# Side-chain changes in a minibinder against ribosomal protein bL17

The starting design was an 84-residue helical minibinder set against large ribosomal subunit protein bL17 from Dictyoglomus thermophilum.

Target sequence: MRHRKAYRKLSKPTPQRKALLKALLISLFKHGKIVTTLPRAKEVTRIAEKLLTIAKEDSVHHRRLVYAWLQDRELVRKVFVDIAPKYKDRNGGYTRILKLGMRRGDAAEQAVIELV

Starting binder: MSLKEQMNEIYQEAYNRFIEDYGLSEKEAAKLANLFRTIFETIVFGGEPVDESLESEEQKQQILKILRAMISEMFENLEEYANQ

Here is the predicted structure of the unmutated complex.
Amino acid sequence: MRHRKAYRKLSKPTPQRKALLKALLISLFKHGKIVTTLPRAKEVTRIAEKLLTIAKEDSVHHRRLVYAWLQDRELVRKVFVDIAPKYKDRNGGYTRILKLGMRRGDAAEQAVIELV
Amino acid sequence: MSLKEQMNEIYQEAYNRFIEDYGLSEKEAAKLANLFRTIFETIVFGGEPVDESLESEEQKQQILKILRAMISEMFENLEEYANQ
Repeated sequence: MRHRKAYRKLSKPTPQRKALLKALLISLFKHGKIVTTLPRAKEVTRIAEKLLTIAKEDSVHHRRLVYAWLQDRELVRKVFVDIAPKYKDRNGGYTRILKLGMRRGDAAEQAVIELV
Repeated sequence: MSLKEQMNEIYQEAYNRFIEDYGLSEKEAAKLANLFRTIFETIVFGGEPVDESLESEEQKQQILKILRAMISEMFENLEEYANQ
């Protein structure tokens, strides 16, 4: 199913979308749980799961790549030392999305993302 | 060349830089290049498959410009970490 929304996203400046997804990722890793729209939750989940898969093996190059996205040295340390080790015996499924429904008739559906 | 083919050439450039400039194995370079690809395509396409029939030539060129810029930024950030 092709969504007109996917191609309409090119009308939104890409630097602003990148900054938004980065901020949501940072918040997810810092707090373990965030609220956002359902489409953004799906996007954040795709990136977070890939970052966590990389972070399960702690190496200099893996830390550099995660830093390239988070740009926060302390948060990178937390991801590698405190978060990713919890998923050592799991392949994927490190996050959960809970749909919250519409808050208003004209608003996008809201969702919670949380680290499992 | 199609947009997908042009994007893949640029991803290949990043893969080659991981090997040549960072000394990574082919397996590791592929993992890191694929992570970058996933992030870029999530930002630009929302994770949907590329459908070239829906993109004008102007949009295709803008996409490729953004891709090149984000690869440059990624490598700059990699160097930033190493220099701290």

Binder helix 2 laid Leu35, Ile39 and Ile43 across a hydrophobic patch formed by target Ile47, Leu51, Ile54, Leu65 and Trp69. Helix 3 ran from target Leu10 and Thr14 to Arg64, Tyr67 and Ala68, and the connecting loop lay by target Tyr7. All structures and outcomes here were computed, and none was measured.

## Helix 3 and the hydrophobic patch

The first variant was A82Y, near the end of helix 3, where alanine only grazed target Arg64. It made no appreciable difference to predicted complex formation. The tyrosine rested against target Val60 and Arg64, but extra contact at this edge apparently added little, and alanine stayed.

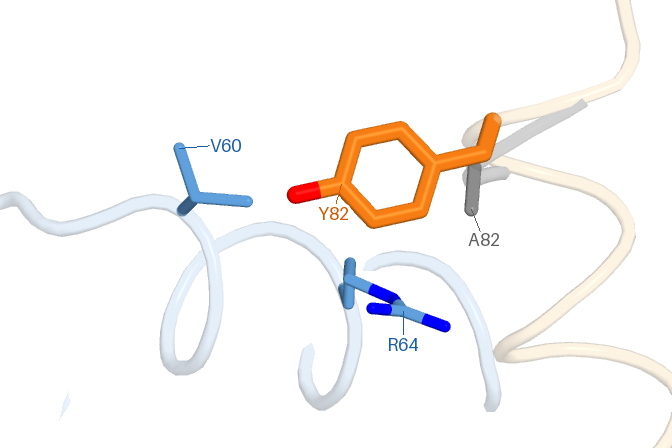
A82Y beside target Val60 and Arg64, with the old side chain gray, the new one orange and target residues blue. In every panel, a dashed line is a polar contact in that particular model; some don't hold up in repeat predictions, and the text doesn't count them.

I66E replaced a helix 3 isoleucine that leaned on target Thr14. Carrying it, the binder was predicted to bind more strongly, and this became the best design so far. Glu66 itself only brushed Thr14 in this model. Elsewhere, binder Lys31 met target Ile54 and binder Met70 met target Lys18, while binder Glu55 left target Tyr7. An acid may suit this basic stretch of the target, though the indirect shifts could also have mattered.

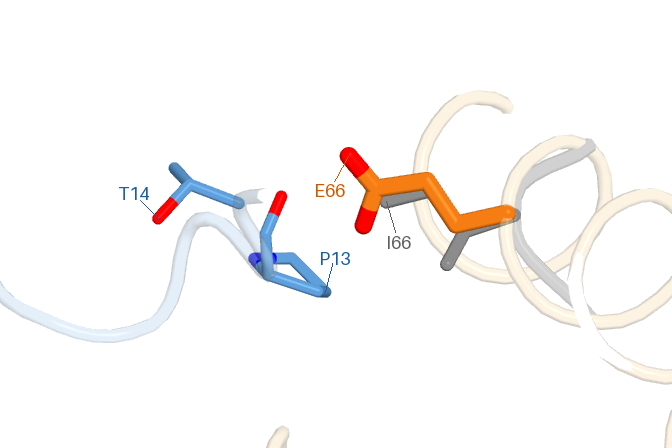
I66E with target Pro13 and Thr14.

I39L changed a helix 2 residue seated against target Ile47 and Trp69. Binding was predicted to be looser than in the best design so far, so isoleucine was kept. Leucine touched the same residues, leaving the loss unexplained by contacts, though its different branching may have fitted less well.

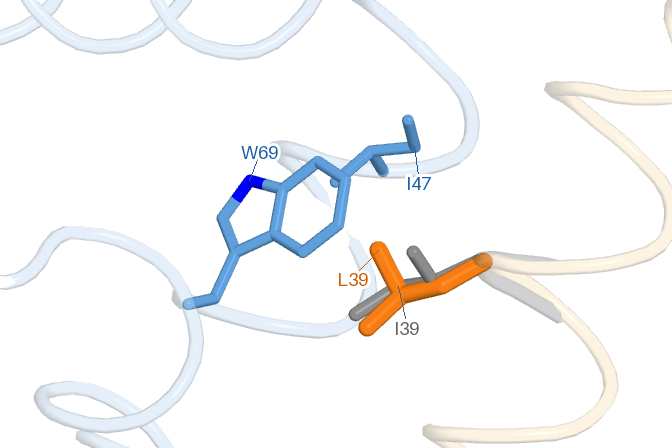
I39L with target Ile47 and Trp69.

E80D shortened a helix 3 glutamate that lay against target Tyr67 and hydrogen-bonded to it. In silico, affinity hardly moved, and glutamate stayed. Aspartate preserved both interactions, suggesting that the extra reach was unnecessary.

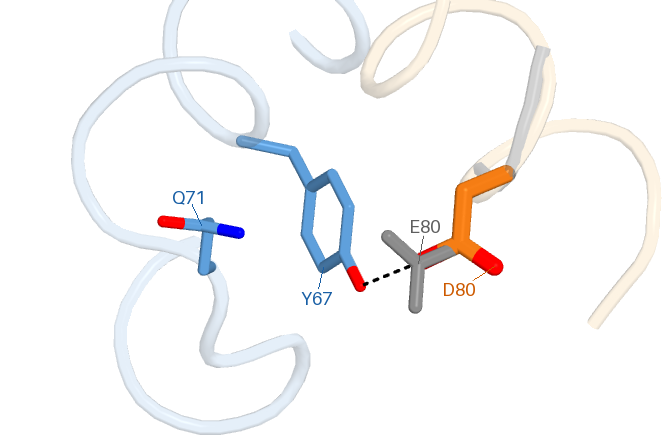
E80D with target Tyr67 and Gln71.

V44Y put a large aromatic ring at the end of helix 2, where valine had a backbone hydrogen bond with target Arg8. Predicted affinity went down, and the change was dropped. Tyr44 made no lasting target contact, perhaps because its bulk displaced the backbone.

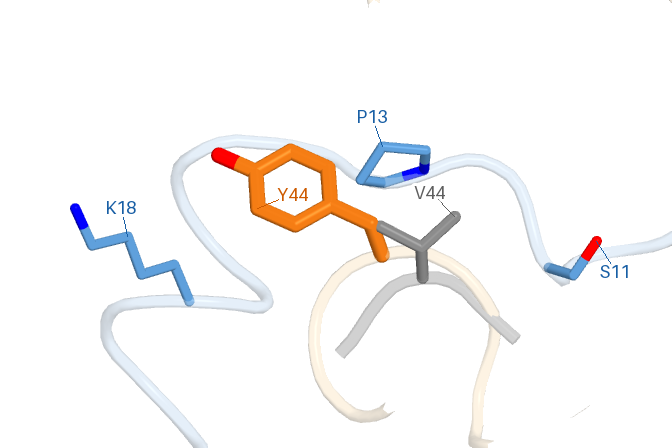
V44Y with target Ser11, Pro13 and Lys18.

M70F replaced the helix 3 methionine that rested on target Lys18. The result was a gain in predicted complex formation, and it was carried forward with I66E. Phe70 only skimmed target Trp69, but binder Phe36 now met target Leu65, and binder Met74 met target Ala68 and Trp69. The rigid ring probably helped by settling nearby side chains against the target.

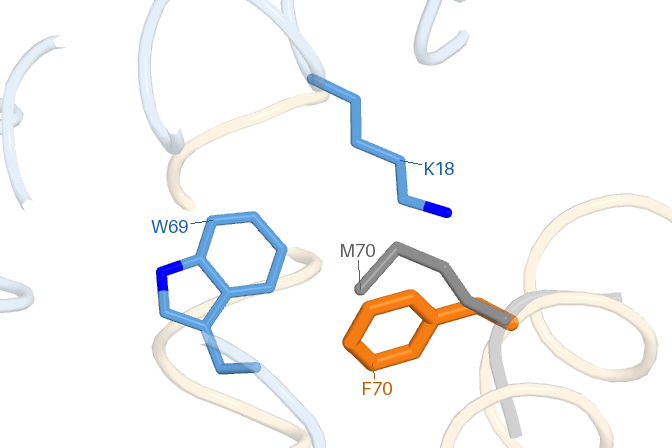
M70F with target Lys18 and Trp69.

## Polar positions around the patch

T42E altered a helix 2 threonine that sat against target Glu43 and Ile47, with a hydrogen bond to target Arg46 and a backbone hydrogen bond to target Arg17. With this change, the modelled interaction was far weaker than that of the best design so far, so threonine remained. Glu42 kept the backbone bond and formed a salt bridge with Arg46, but it also brought negative charge close to Glu43. Repulsion and added bulk likely outweighed the new pairing.

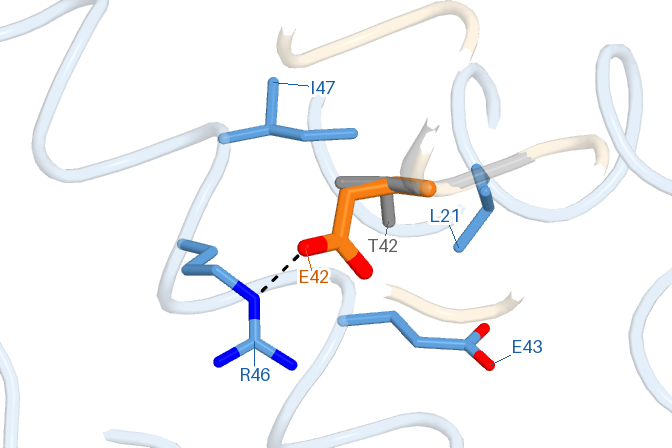
T42E with target Leu21, Glu43, Arg46 and Ile47.

E55L changed a loop glutamate that had no consistent target contact at this stage. Predicted binding was about the same, and the change was not kept. Leu55 lay against target Tyr7, binder Ile43 reached target Arg17 and binder Ile63 reached target Leu10. However, binder Thr42 lost its backbone bond to Arg17, so gains and losses may have cancelled.

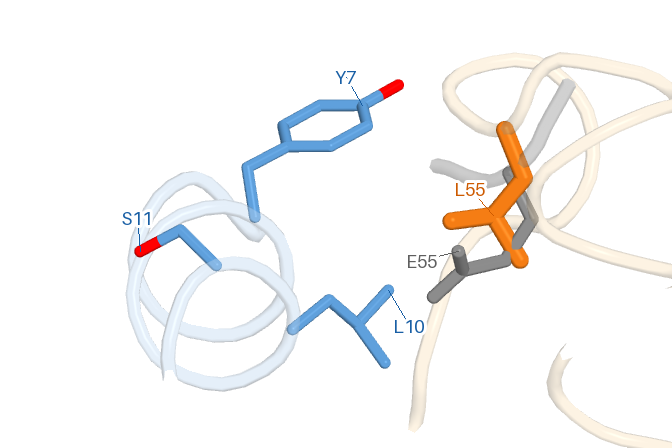
E55L with target Tyr7, Leu10 and Ser11.

N77S shortened a helix 3 asparagine that nestled against target Ala68 and Gln71, hydrogen-bonding to Gln71 and to the backbone of Ala68. Computed affinity fell sharply, and asparagine stayed. Serine still touched Ala68 and bonded to Gln71, but lost the bond to the backbone and the packing against Gln71. It was probably too short to bridge the site as the amide had.

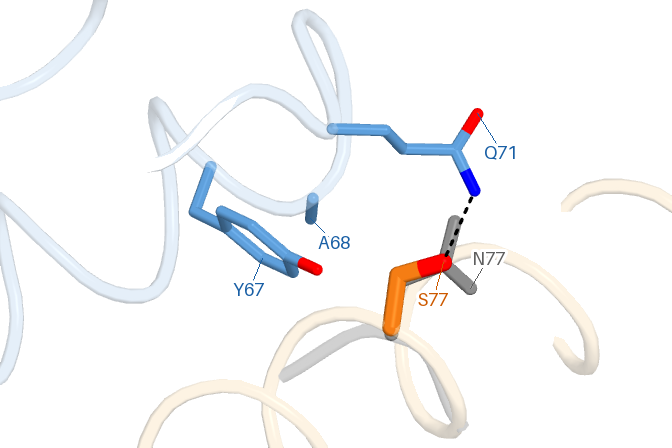
N77S with target Tyr67, Ala68 and Gln71.

E79D trimmed a helix 3 glutamate that formed a salt bridge with target Arg64. Predicted affinity was flat, and glutamate was retained. Aspartate kept the bridge, suggesting that either acid could serve. Binder Tyr22 lost contact with target His61 at no evident cost.

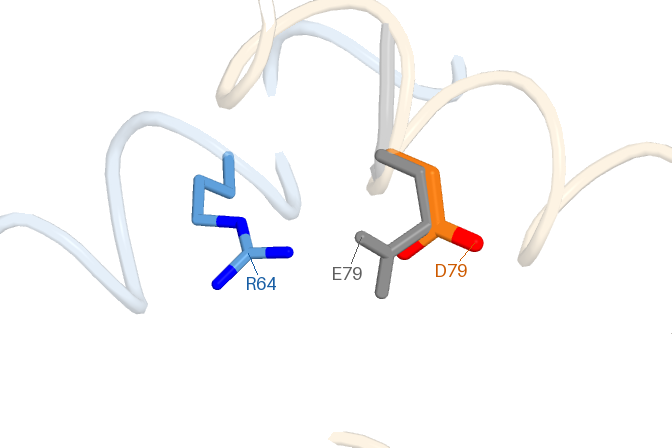
E79D with target Arg64.

## Around target Leu65 and Lys50

L32S put a small polar residue on helix 2, where leucine rested against target Leu65. Predicted complex formation improved, and the change joined I66E and M70F in the best design so far. Ser32 still touched Leu65 and added a hydrogen bond to target His61, while binder Phe18 replaced binder Tyr22 against that histidine. A hydroxyl plausibly suited this border between hydrophobic and polar surface, and the smaller side chain may have made room for Phe18.

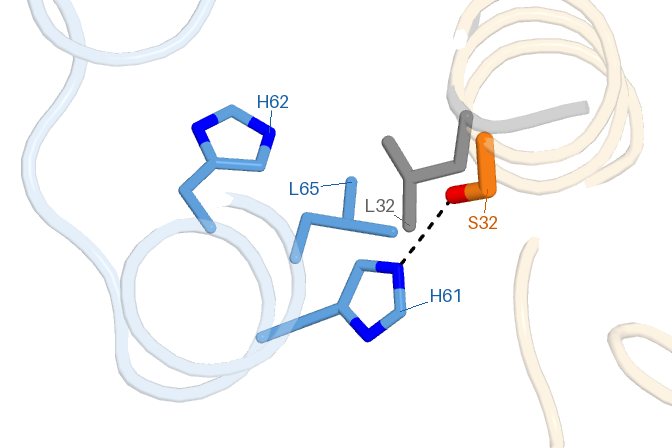
L32S with target His61, His62 and Leu65.

N34D added a charge on helix 2, where asparagine scarcely reached target Lys50. The binder carrying it roughly matched the best design so far in predicted strength, so asparagine stayed. Asp34 formed a salt bridge with Lys50, and binder Gln84 gained a hydrogen bond to target Tyr67. Water competes for exposed polar groups, which may explain the small return.

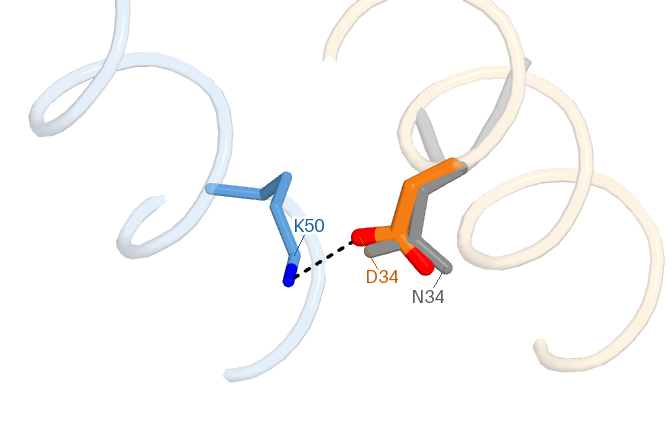
N34D with target Lys50.

L78M replaced a helix 3 leucine that touched target Arg64, Leu65 and Ala68 and had a backbone hydrogen bond with Arg64. Predicted binding was practically indistinguishable, and leucine was kept. Methionine preserved everything but the Ala68 contact, and binder Gln84 again bonded to target Tyr67. The site seemed to accept either hydrophobic shape.

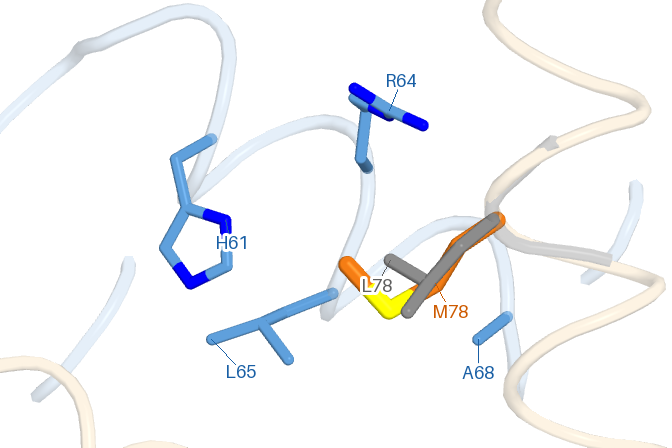
L78M with target His61, Arg64, Leu65 and Ala68.

## The connecting loop and the end of helix 3

S53V changed a loop serine in faint contact with target Lys5 and Tyr7. In silico, affinity was essentially unaltered, and serine stayed. Valine settled against target Ala6 and Lys9, but contact with this possibly mobile segment seemed to be worth little.

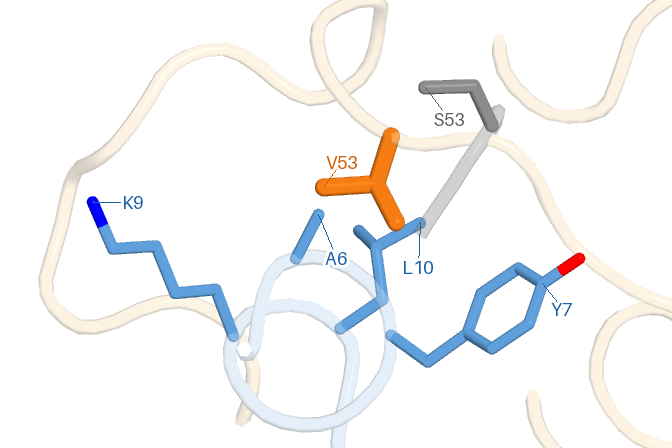
S53V with target Ala6, Tyr7, Lys9 and Leu10.

L54Q replaced a loop leucine that lay against target Arg8 and shared a backbone-to-backbone hydrogen bond with it. Predicted affinity stayed level, and the change was not carried forward. Gln54 held no stable target contact, which suggested that the leucine's interactions had contributed little.

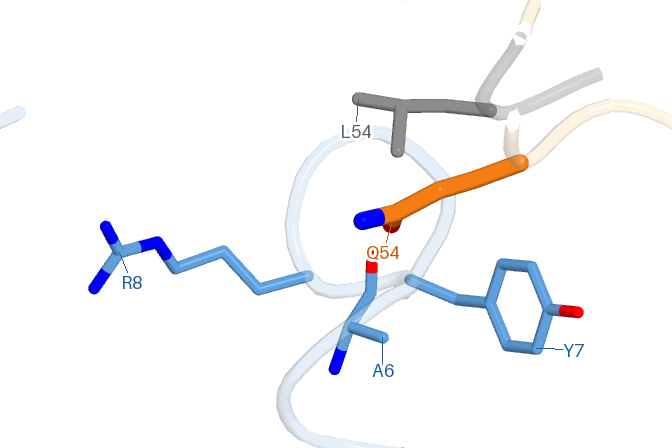
L54Q with target Ala6, Tyr7 and Arg8.

E80S returned to the helix 3 glutamate that touched and hydrogen-bonded to target Tyr67. It had little consequence for predicted complex formation, and glutamate remained. Serine only grazed Tyr67, and binder Leu78 slipped away from target Ala68. Together with E80D, this suggested that position 80 needed neither its length nor its charge.

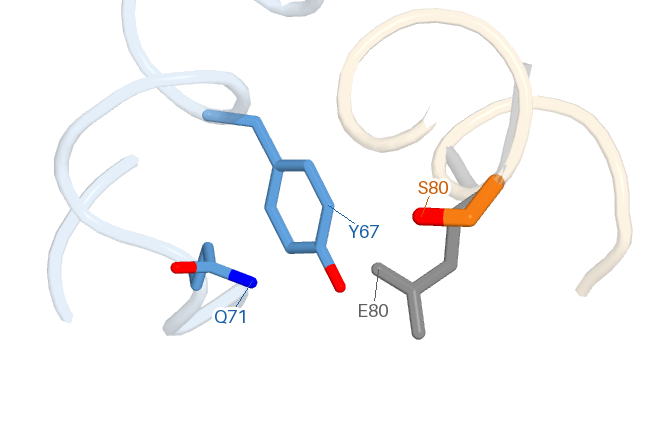
E80S with target Tyr67 and Gln71.

## The whole interface

The best design overall carried I66E, M70F and L32S. It was predicted to bind far better than the start, with a confidently modelled interface.

Final binder: MSLKEQMNEIYQEAYNRFIEDYGLSEKEAAKSANLFRTIFETIVFGGEPVDESLESEEQKQQILKELRAFISEMFENLEEYANQ

In the final model, binder Glu66 hydrogen-bonded to target Thr14, and binder Lys31 and Glu55 formed salt bridges with target Glu57 and Arg8, respectively.

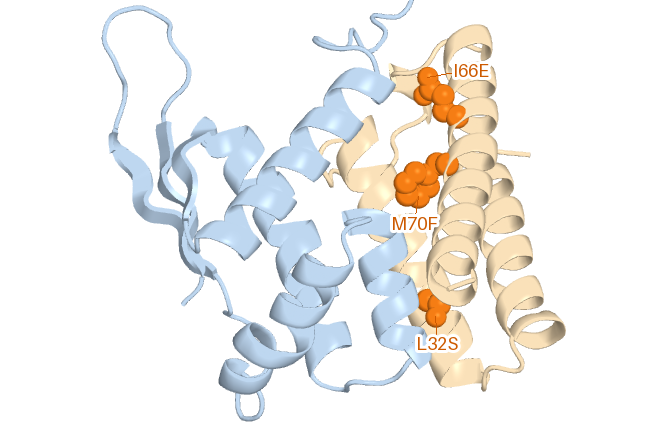
The final complex, with the target pale blue, the binder pale orange and the side chains changed from the start as orange spheres.

The predictions favored a hydrophobic center, with binder Leu35, Phe36, Ile39, Ile43 and Met74 covering the target patch around Ile47, Leu65 and Trp69. On the binder, isoleucine was preferred to leucine at 39 and phenylalanine to methionine at 70, while 78 accepted leucine or methionine. Around that center they favored polar side chains of a particular reach: Asn77 for the backbone of target Ala68, a compact, neutral Thr42 beside target Glu43, Ser32 for target His61, and Glu66 near target Thr14.

The predictions argued most strongly against glutamate at binder position 42 and serine at 77, and also against a bulky tyrosine at 44. They were largely indifferent to the changes tried at 34, 53 to 55, 79, 80 and 82, where an added contact was not by itself a sign of a better design.